# Designing a Minibinder for a DUF6966 Domain-Containing Protein

The target was a DUF6966 domain-containing protein from Enterobacterales.

Target sequence: MKSNIKVLLNKIIELLISCNESVWSKKLMYFREHLDSDYDHALSGIRSIFGGAGSFNDLILQNNGKMLREENNALNKLQDELYSLAKAENSTRNI

Starting binder sequence: NDDDDDANLSPEDRRIAEIYAAEQRAGEPGIEAMRMFKELYEDQDPGWQEQLERILRRARRLLQ

All structures and binding outcomes described here were computed, not measured.

## Helix 3 and its flanking loops

The first step, P29Y, replaced a binder loop proline that rested against target Phe50, Asn57 and Tyr83. Relative to the starting design, the first baseline, it greatly weakened the predicted association. No reliable bound arrangement emerged. Tyrosine may have been too large for the site, or the loop may have needed proline's rigidity.

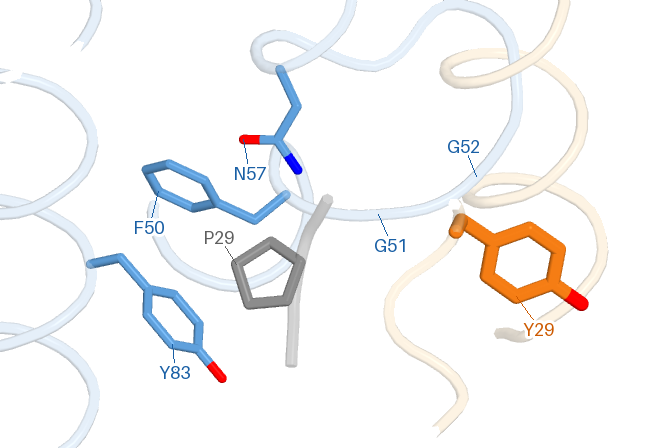
P29Y laid onto the earlier pose near target Phe50, Asn57 and Tyr83, with the old side chain gray, the new one orange and target residues blue. Only one of the repeated predictions is pictured each time, with dashes for its possible hydrogen bonds; the description keeps to bonds found in a majority of the models.

Binder Met34, in helix 3, lay against target Asp58 and Ile60. When M34H was introduced, predicted affinity fell. The binder's placement became uncertain, perhaps because a rigid, polar ring fitted less well than flexible methionine.

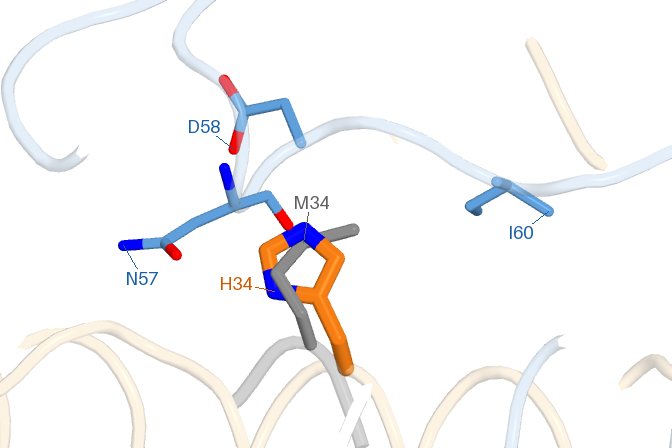
M34H beside target Asn57, Asp58 and Ile60.

E42V altered a binder loop glutamate that leaned on target Arg69 and formed a salt bridge with it. The mutation seemed to help predicted binding, and it entered the baseline. Valine kept contact with Arg69 and also reached target Met67, suggesting that added nonpolar contact outweighed the lost charge pair.

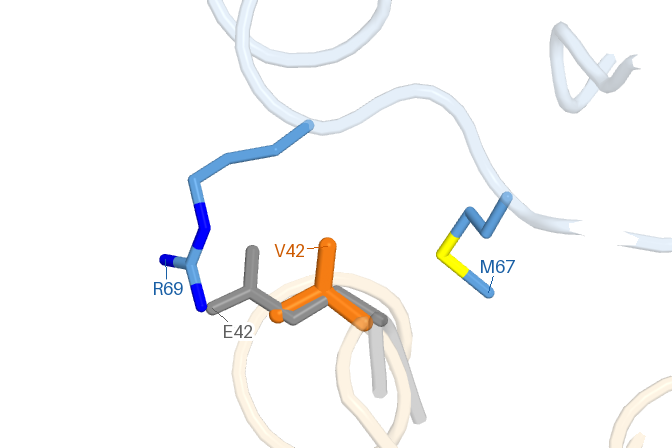
E42V with target Met67 and Arg69.

G27F/M34T/D45Q changed a binder glycine that grazed target Tyr83, the methionine against target Asp58 and Ile60, and an aspartate paired with target Lys66. Together, these mutations sharply weakened modeled binding. The complex could not be placed reliably. Lost loop flexibility, nonpolar surface or charge could each have contributed.

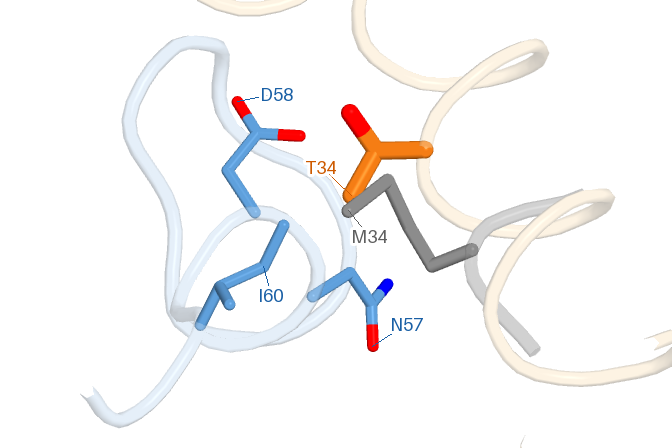
M34T near target Asn57, Asp58 and Ile60.

## Helix 4 and the outlying positions

The next step examined L52F, at a binder helix 4 leucine touching target Ile60. Predicted binding was enhanced, and the mutation was kept. Phenylalanine spanned target Asp58 and Ile60, probably covering that surface more fully. Elsewhere, binder Lys38 gained a hydrogen bond to target Asn72, while binder Ile31 lost contact with target Phe50 and Gln79.

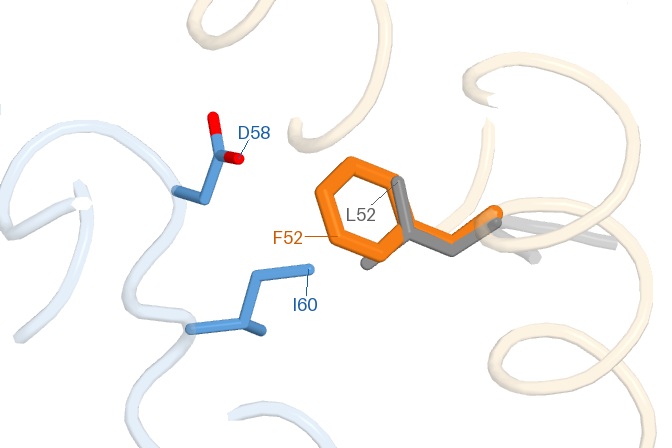
L52F with target Asp58 and Ile60.

Binder Ser10 lay in a loop with no lasting target contact. When S10T was modeled, the complex was stabilized, and the variant became the baseline. Threonine also stayed clear of the target, so the contacts did not explain the gain.

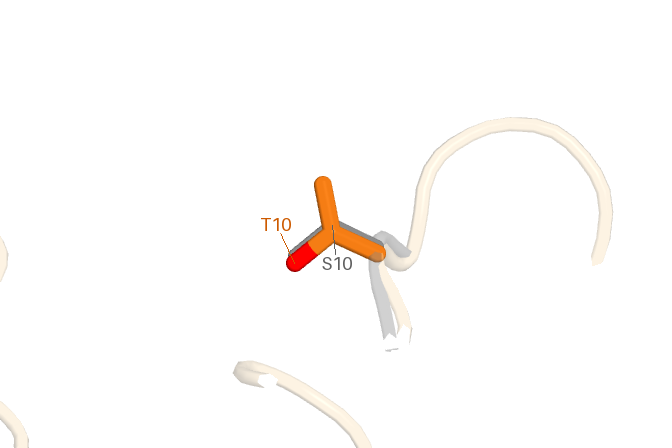
S10T, with no target residue near enough to draw.

Q49R replaced a binder helix 4 glutamine that did not steadily engage the target. It left the predicted association essentially unaltered, and the baseline stood. Arginine only brushed target Gln62, apparently too lightly to matter.

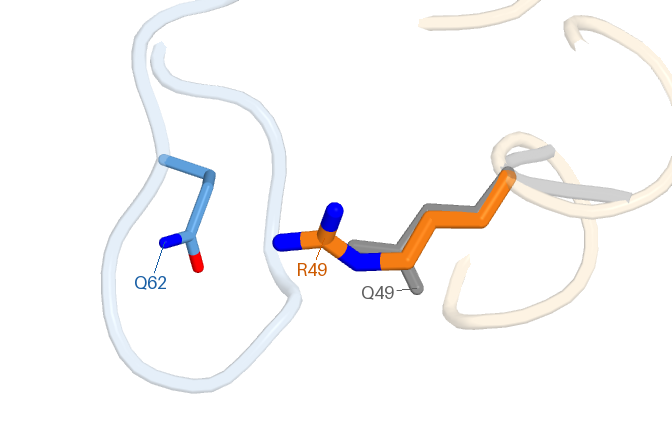
Q49R beside target Gln62.

Q24E/M34I/Q49R combined that mutation with changes to binder Gln24, which skimmed target Gly51 and Gly52 from helix 2, and Met34, against target Asp58 and Ile60. Predicted affinity rose, and all three were carried forward. Glu24 hydrogen-bonded to the backbone of target Gly52, Ile34 met target Asn57 and Asp58, and Arg49 again brushed Gln62. Binder Ile31 gained contact with target Phe50 and Asn57, while binder Lys38 lost target Met67. Since Q49R alone had been neutral, the other mutations probably mattered more, though neither was isolated.

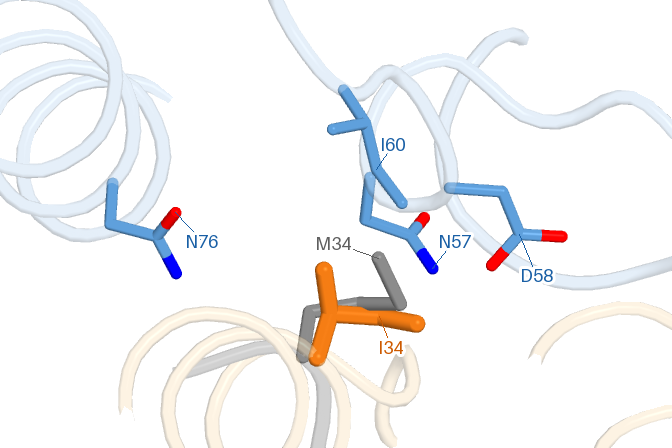
M34I among target Asn57, Asp58, Ile60 and Asn76.

## The edge at target Arg69

Binder Glu39, in helix 3, formed a salt bridge with target Arg69. E39W appeared to hurt predicted binding badly and was discarded. Tryptophan found no stable partner. Binder Arg35 traded target Asn76 for a salt bridge with Asp80, binder Tyr20 hydrogen-bonded to the target Gly52 backbone, and binder Lys38 regained target Met67. These gains apparently could not offset exchanging a charge pair for an unused bulky ring.

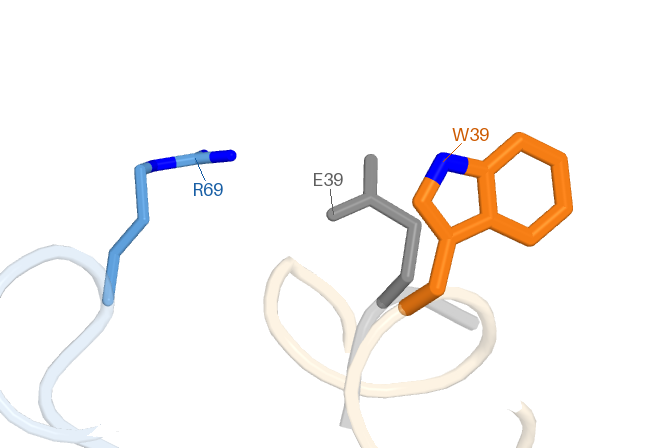
E39W near target Arg69.

E39Q replaced the same Arg69 partner with an uncharged side chain of similar shape. It weakened modeled binding, though less than tryptophan had. Glutamine also made no persistent contact, so both results pointed to the value of the negative charge.

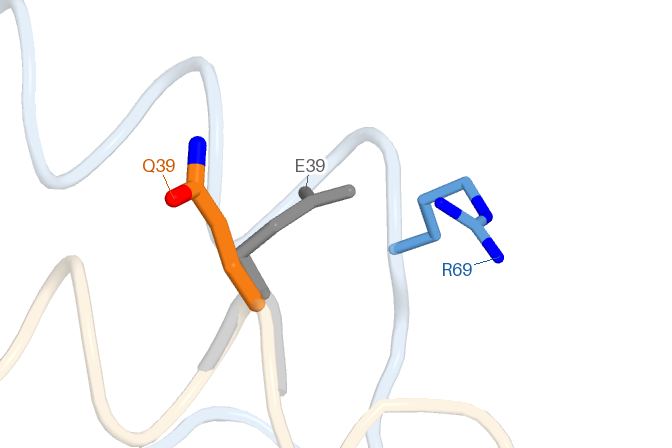
E39Q near target Arg69.

## The surface around target Ile60

I31E/K38N/W48I was examined next. Binder Ile31 touched target Phe50, Asn57 and Asp80. Binder Lys38 lay along target Ile60 and hydrogen-bonded to Asn72 and the Leu59 backbone. Binder Trp48 covered target Ile60, Gln62 and Met67 and hydrogen-bonded to the Gly65 backbone. Predicted binding was greatly diminished, and no dependable complex was found. Placing an acid near Asp80 and shortening two hydrogen-bond donors' positions were plausible causes, but their effects could not be separated.

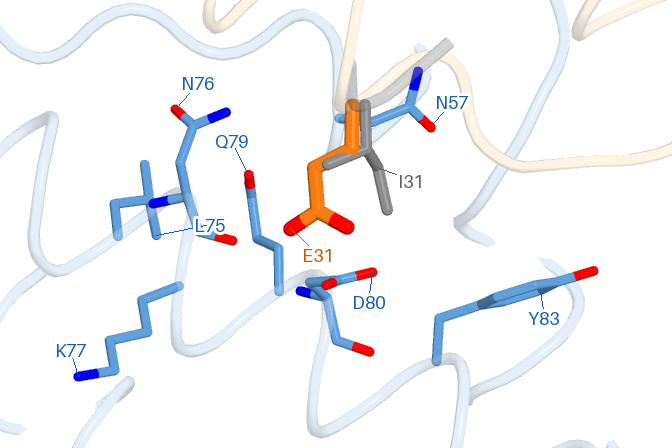
I31E laid onto the earlier pose near target Asn57, Gln79, Asp80 and Tyr83.

Binder Arg49 made only glancing contact with target Gln62. When R49G was modeled, the complex was severely destabilized and its geometry became uncertain. Glutamine had served about as well as arginine, so the lost contact was an unlikely cause. More probably, flexible glycine unsettled helix 4 beside binder Trp48.

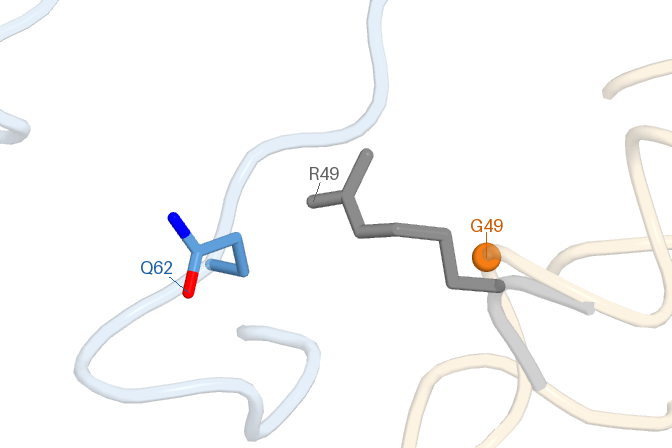
R49G laid onto the earlier pose beside target Gln62.

F52N replaced the binder ring lying over target Asp58 and Ile60. Relative to the baseline, it greatly weakened the predicted association. Asparagine held no steady contact and the binder shifted, with its Tyr20 losing target Asp58 and its Ile31 losing target Asn57. The order of phenylalanine, leucine and asparagine suggested a need for nonpolar bulk.

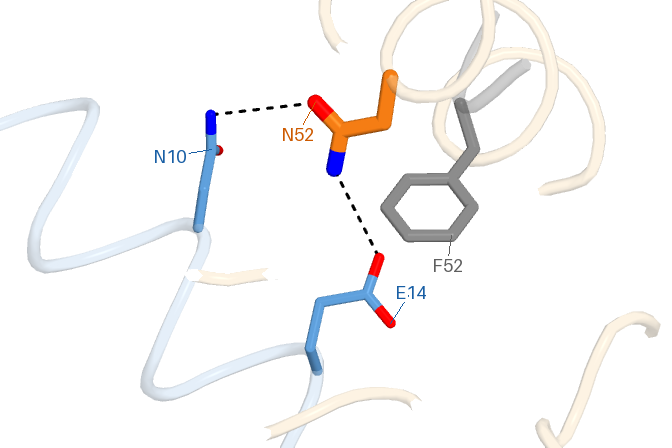
F52N, with the old binder laid onto the new pose, near target Asn10 and Glu14.

## The loops and the contact faces of helices 3 and 4

G27E/D43Y/D45Q altered three binder loop residues: Gly27 grazed target Tyr83, Asp43 formed a salt bridge with target Arg69, and Asp45 had no consistent partner in this baseline. With these mutations, predicted affinity fell steeply. No trustworthy binding mode remained, possibly because of the lost charge pair or altered loop shapes.

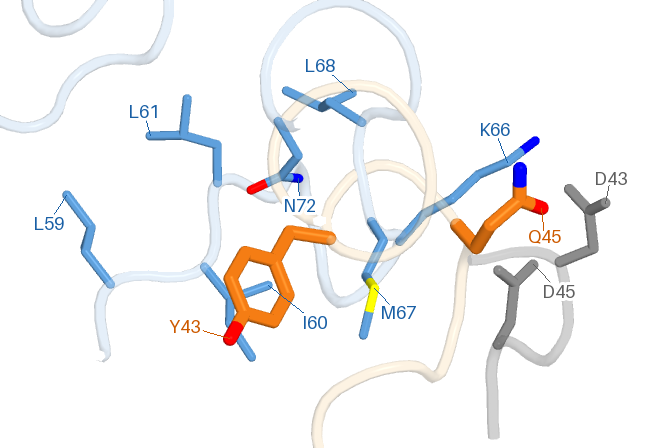
D43Y and D45Q laid onto the earlier pose near target Lys66, Met67 and Leu68.

P46E changed a binder loop proline with no sustained target contact. It seemed to help predicted binding and joined the baseline. Glutamate did not engage the target either, but neighboring Asp45 recovered its salt bridge with target Lys66. Removing proline may have let the loop position that aspartate better.

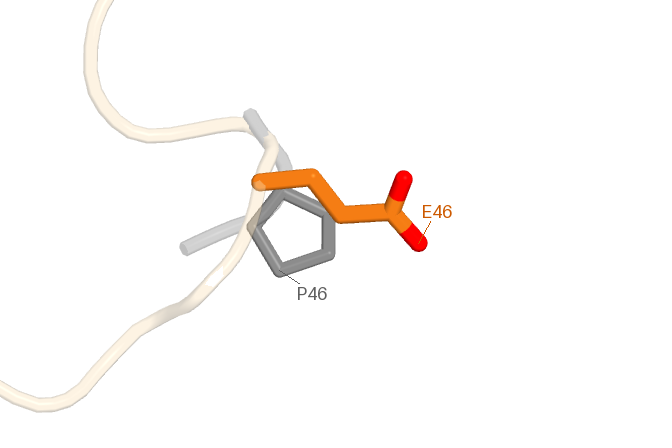
P46E, with no target residue within drawing range.

F37L/E39Q/D43N changed binder Phe37, against target Ile60 and Met67, Glu39, now only grazing target Arg69, and Asp43, salt-bridged to Arg69. The combination markedly weakened modeled binding. Leucine scarcely reached Ile60, neither amide held a contact, and the bridge from binder Asp45 to target Lys66 disappeared. E39Q had already been unfavorable alone, and reduced nonpolar coverage and further charge loss probably added to its cost.

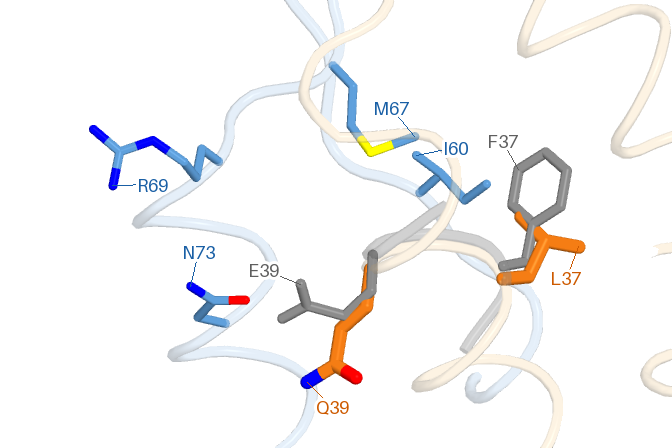
F37L and E39Q with target Ile60, Met67, Arg69 and Asn73.

The following step examined I31S/I34F/W48F. Binder Ile31 touched target Phe50, Asn57 and Asp80, Ile34 touched target Asp58, and Trp48 lay across target Ile60, Gln62, Gly65 and Met67. Predicted binding was strongly diminished, with no convincing placement. Serine offered less surface, Phe34 may have crowded its site, and Phe48 could not donate a hydrogen bond to Gly65, but no single cause was established.

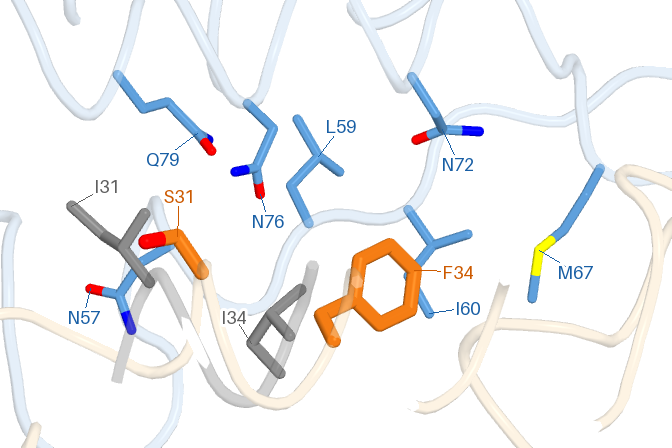
I31S and I34F laid onto the earlier pose near target Asn57, Ile60 and Gln79.

Binder Lys38 still ran along target Ile60 and hydrogen-bonded to Asn72 and the Leu59 backbone. When K38H was modeled, the complex was heavily destabilized. Its arrangement was unresolved, probably because short, rigid histidine could not match the reach of lysine's chain and terminal amine.

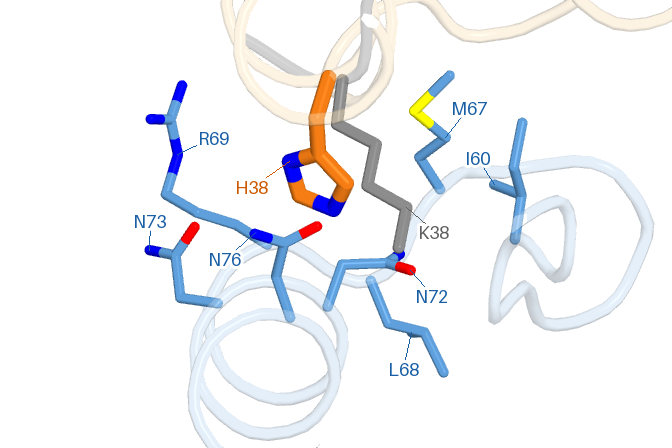
K38H laid onto the earlier pose near target Ile60, Met67 and Asn72.

R35L/Y41F/F52M changed binder Arg35, against target Asn76, Tyr41, lightly touching target Met67, and Phe52, over target Asp58 and Ile60. Relative to the baseline, it greatly weakened the predicted association and left the binder's position in doubt. Losing the ring at 52 may have contributed, though the other mutations could equally have been responsible.

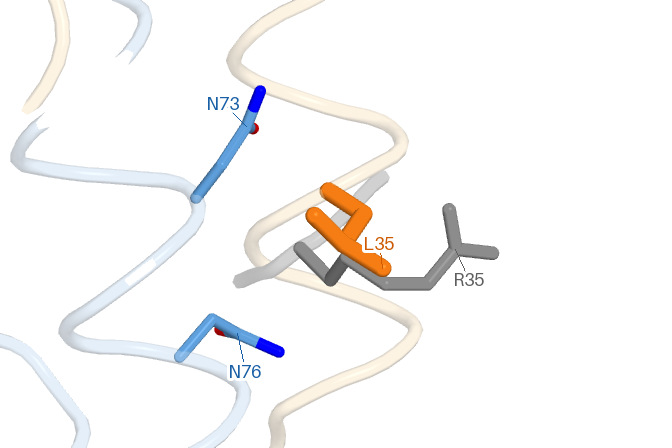
R35L laid onto the earlier pose near target Asn73 and Asn76.

## The interface as a whole

The best design carried S10T/Q24E/M34I/E42V/P46E/Q49R/L52F. It was predicted to bind far better than the starting design, with a confidently modeled interface.

Final binder sequence: NDDDDDANLTPEDRRIAEIYAAEERAGEPGIEAIRMFKELYVDQDEGWREQFERILRRARRLLQ

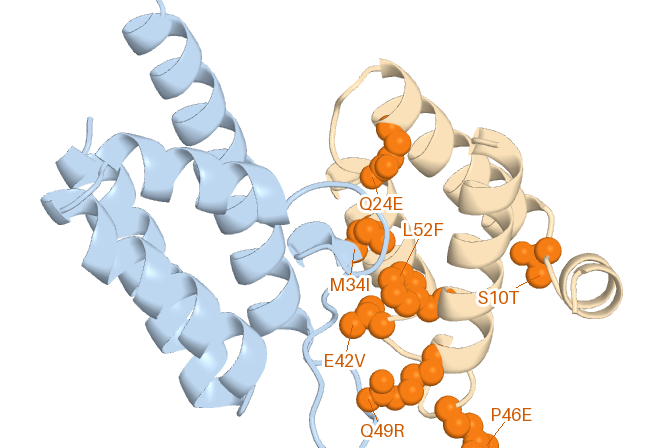
The final complex, with the target pale blue, the binder pale orange and side chains differing from the start as orange spheres.

The predictions favored nonpolar coverage of target Ile60 and Met67, supplied by binder Phe37, Val42, Trp48 and Phe52. Binder Pro29 and Ile31 covered target Phe50, while Tyr20 and Ile34 met target Asp58. Positions 31, 34, 37 and 48 seemed suited to their aliphatic or aromatic residues, although that evidence came mostly from combined mutations.

The favored polar groups reached exposed target backbone: binder Lys38 to Leu59, Trp48 to Gly65, and Glu24 to Gly52. Acids belonged around the edge, with binder Glu28 facing target Lys87, Glu39 and Asp43 near target Arg69, and Asp45 facing target Lys66. Position 42 was an exception, where valine outperformed glutamate.

The predictions argued against tyrosine at binder position 29, histidine at 34 or 38, loss of the acid at 39, glycine at 49 within helix 4, and a small polar side chain at 52.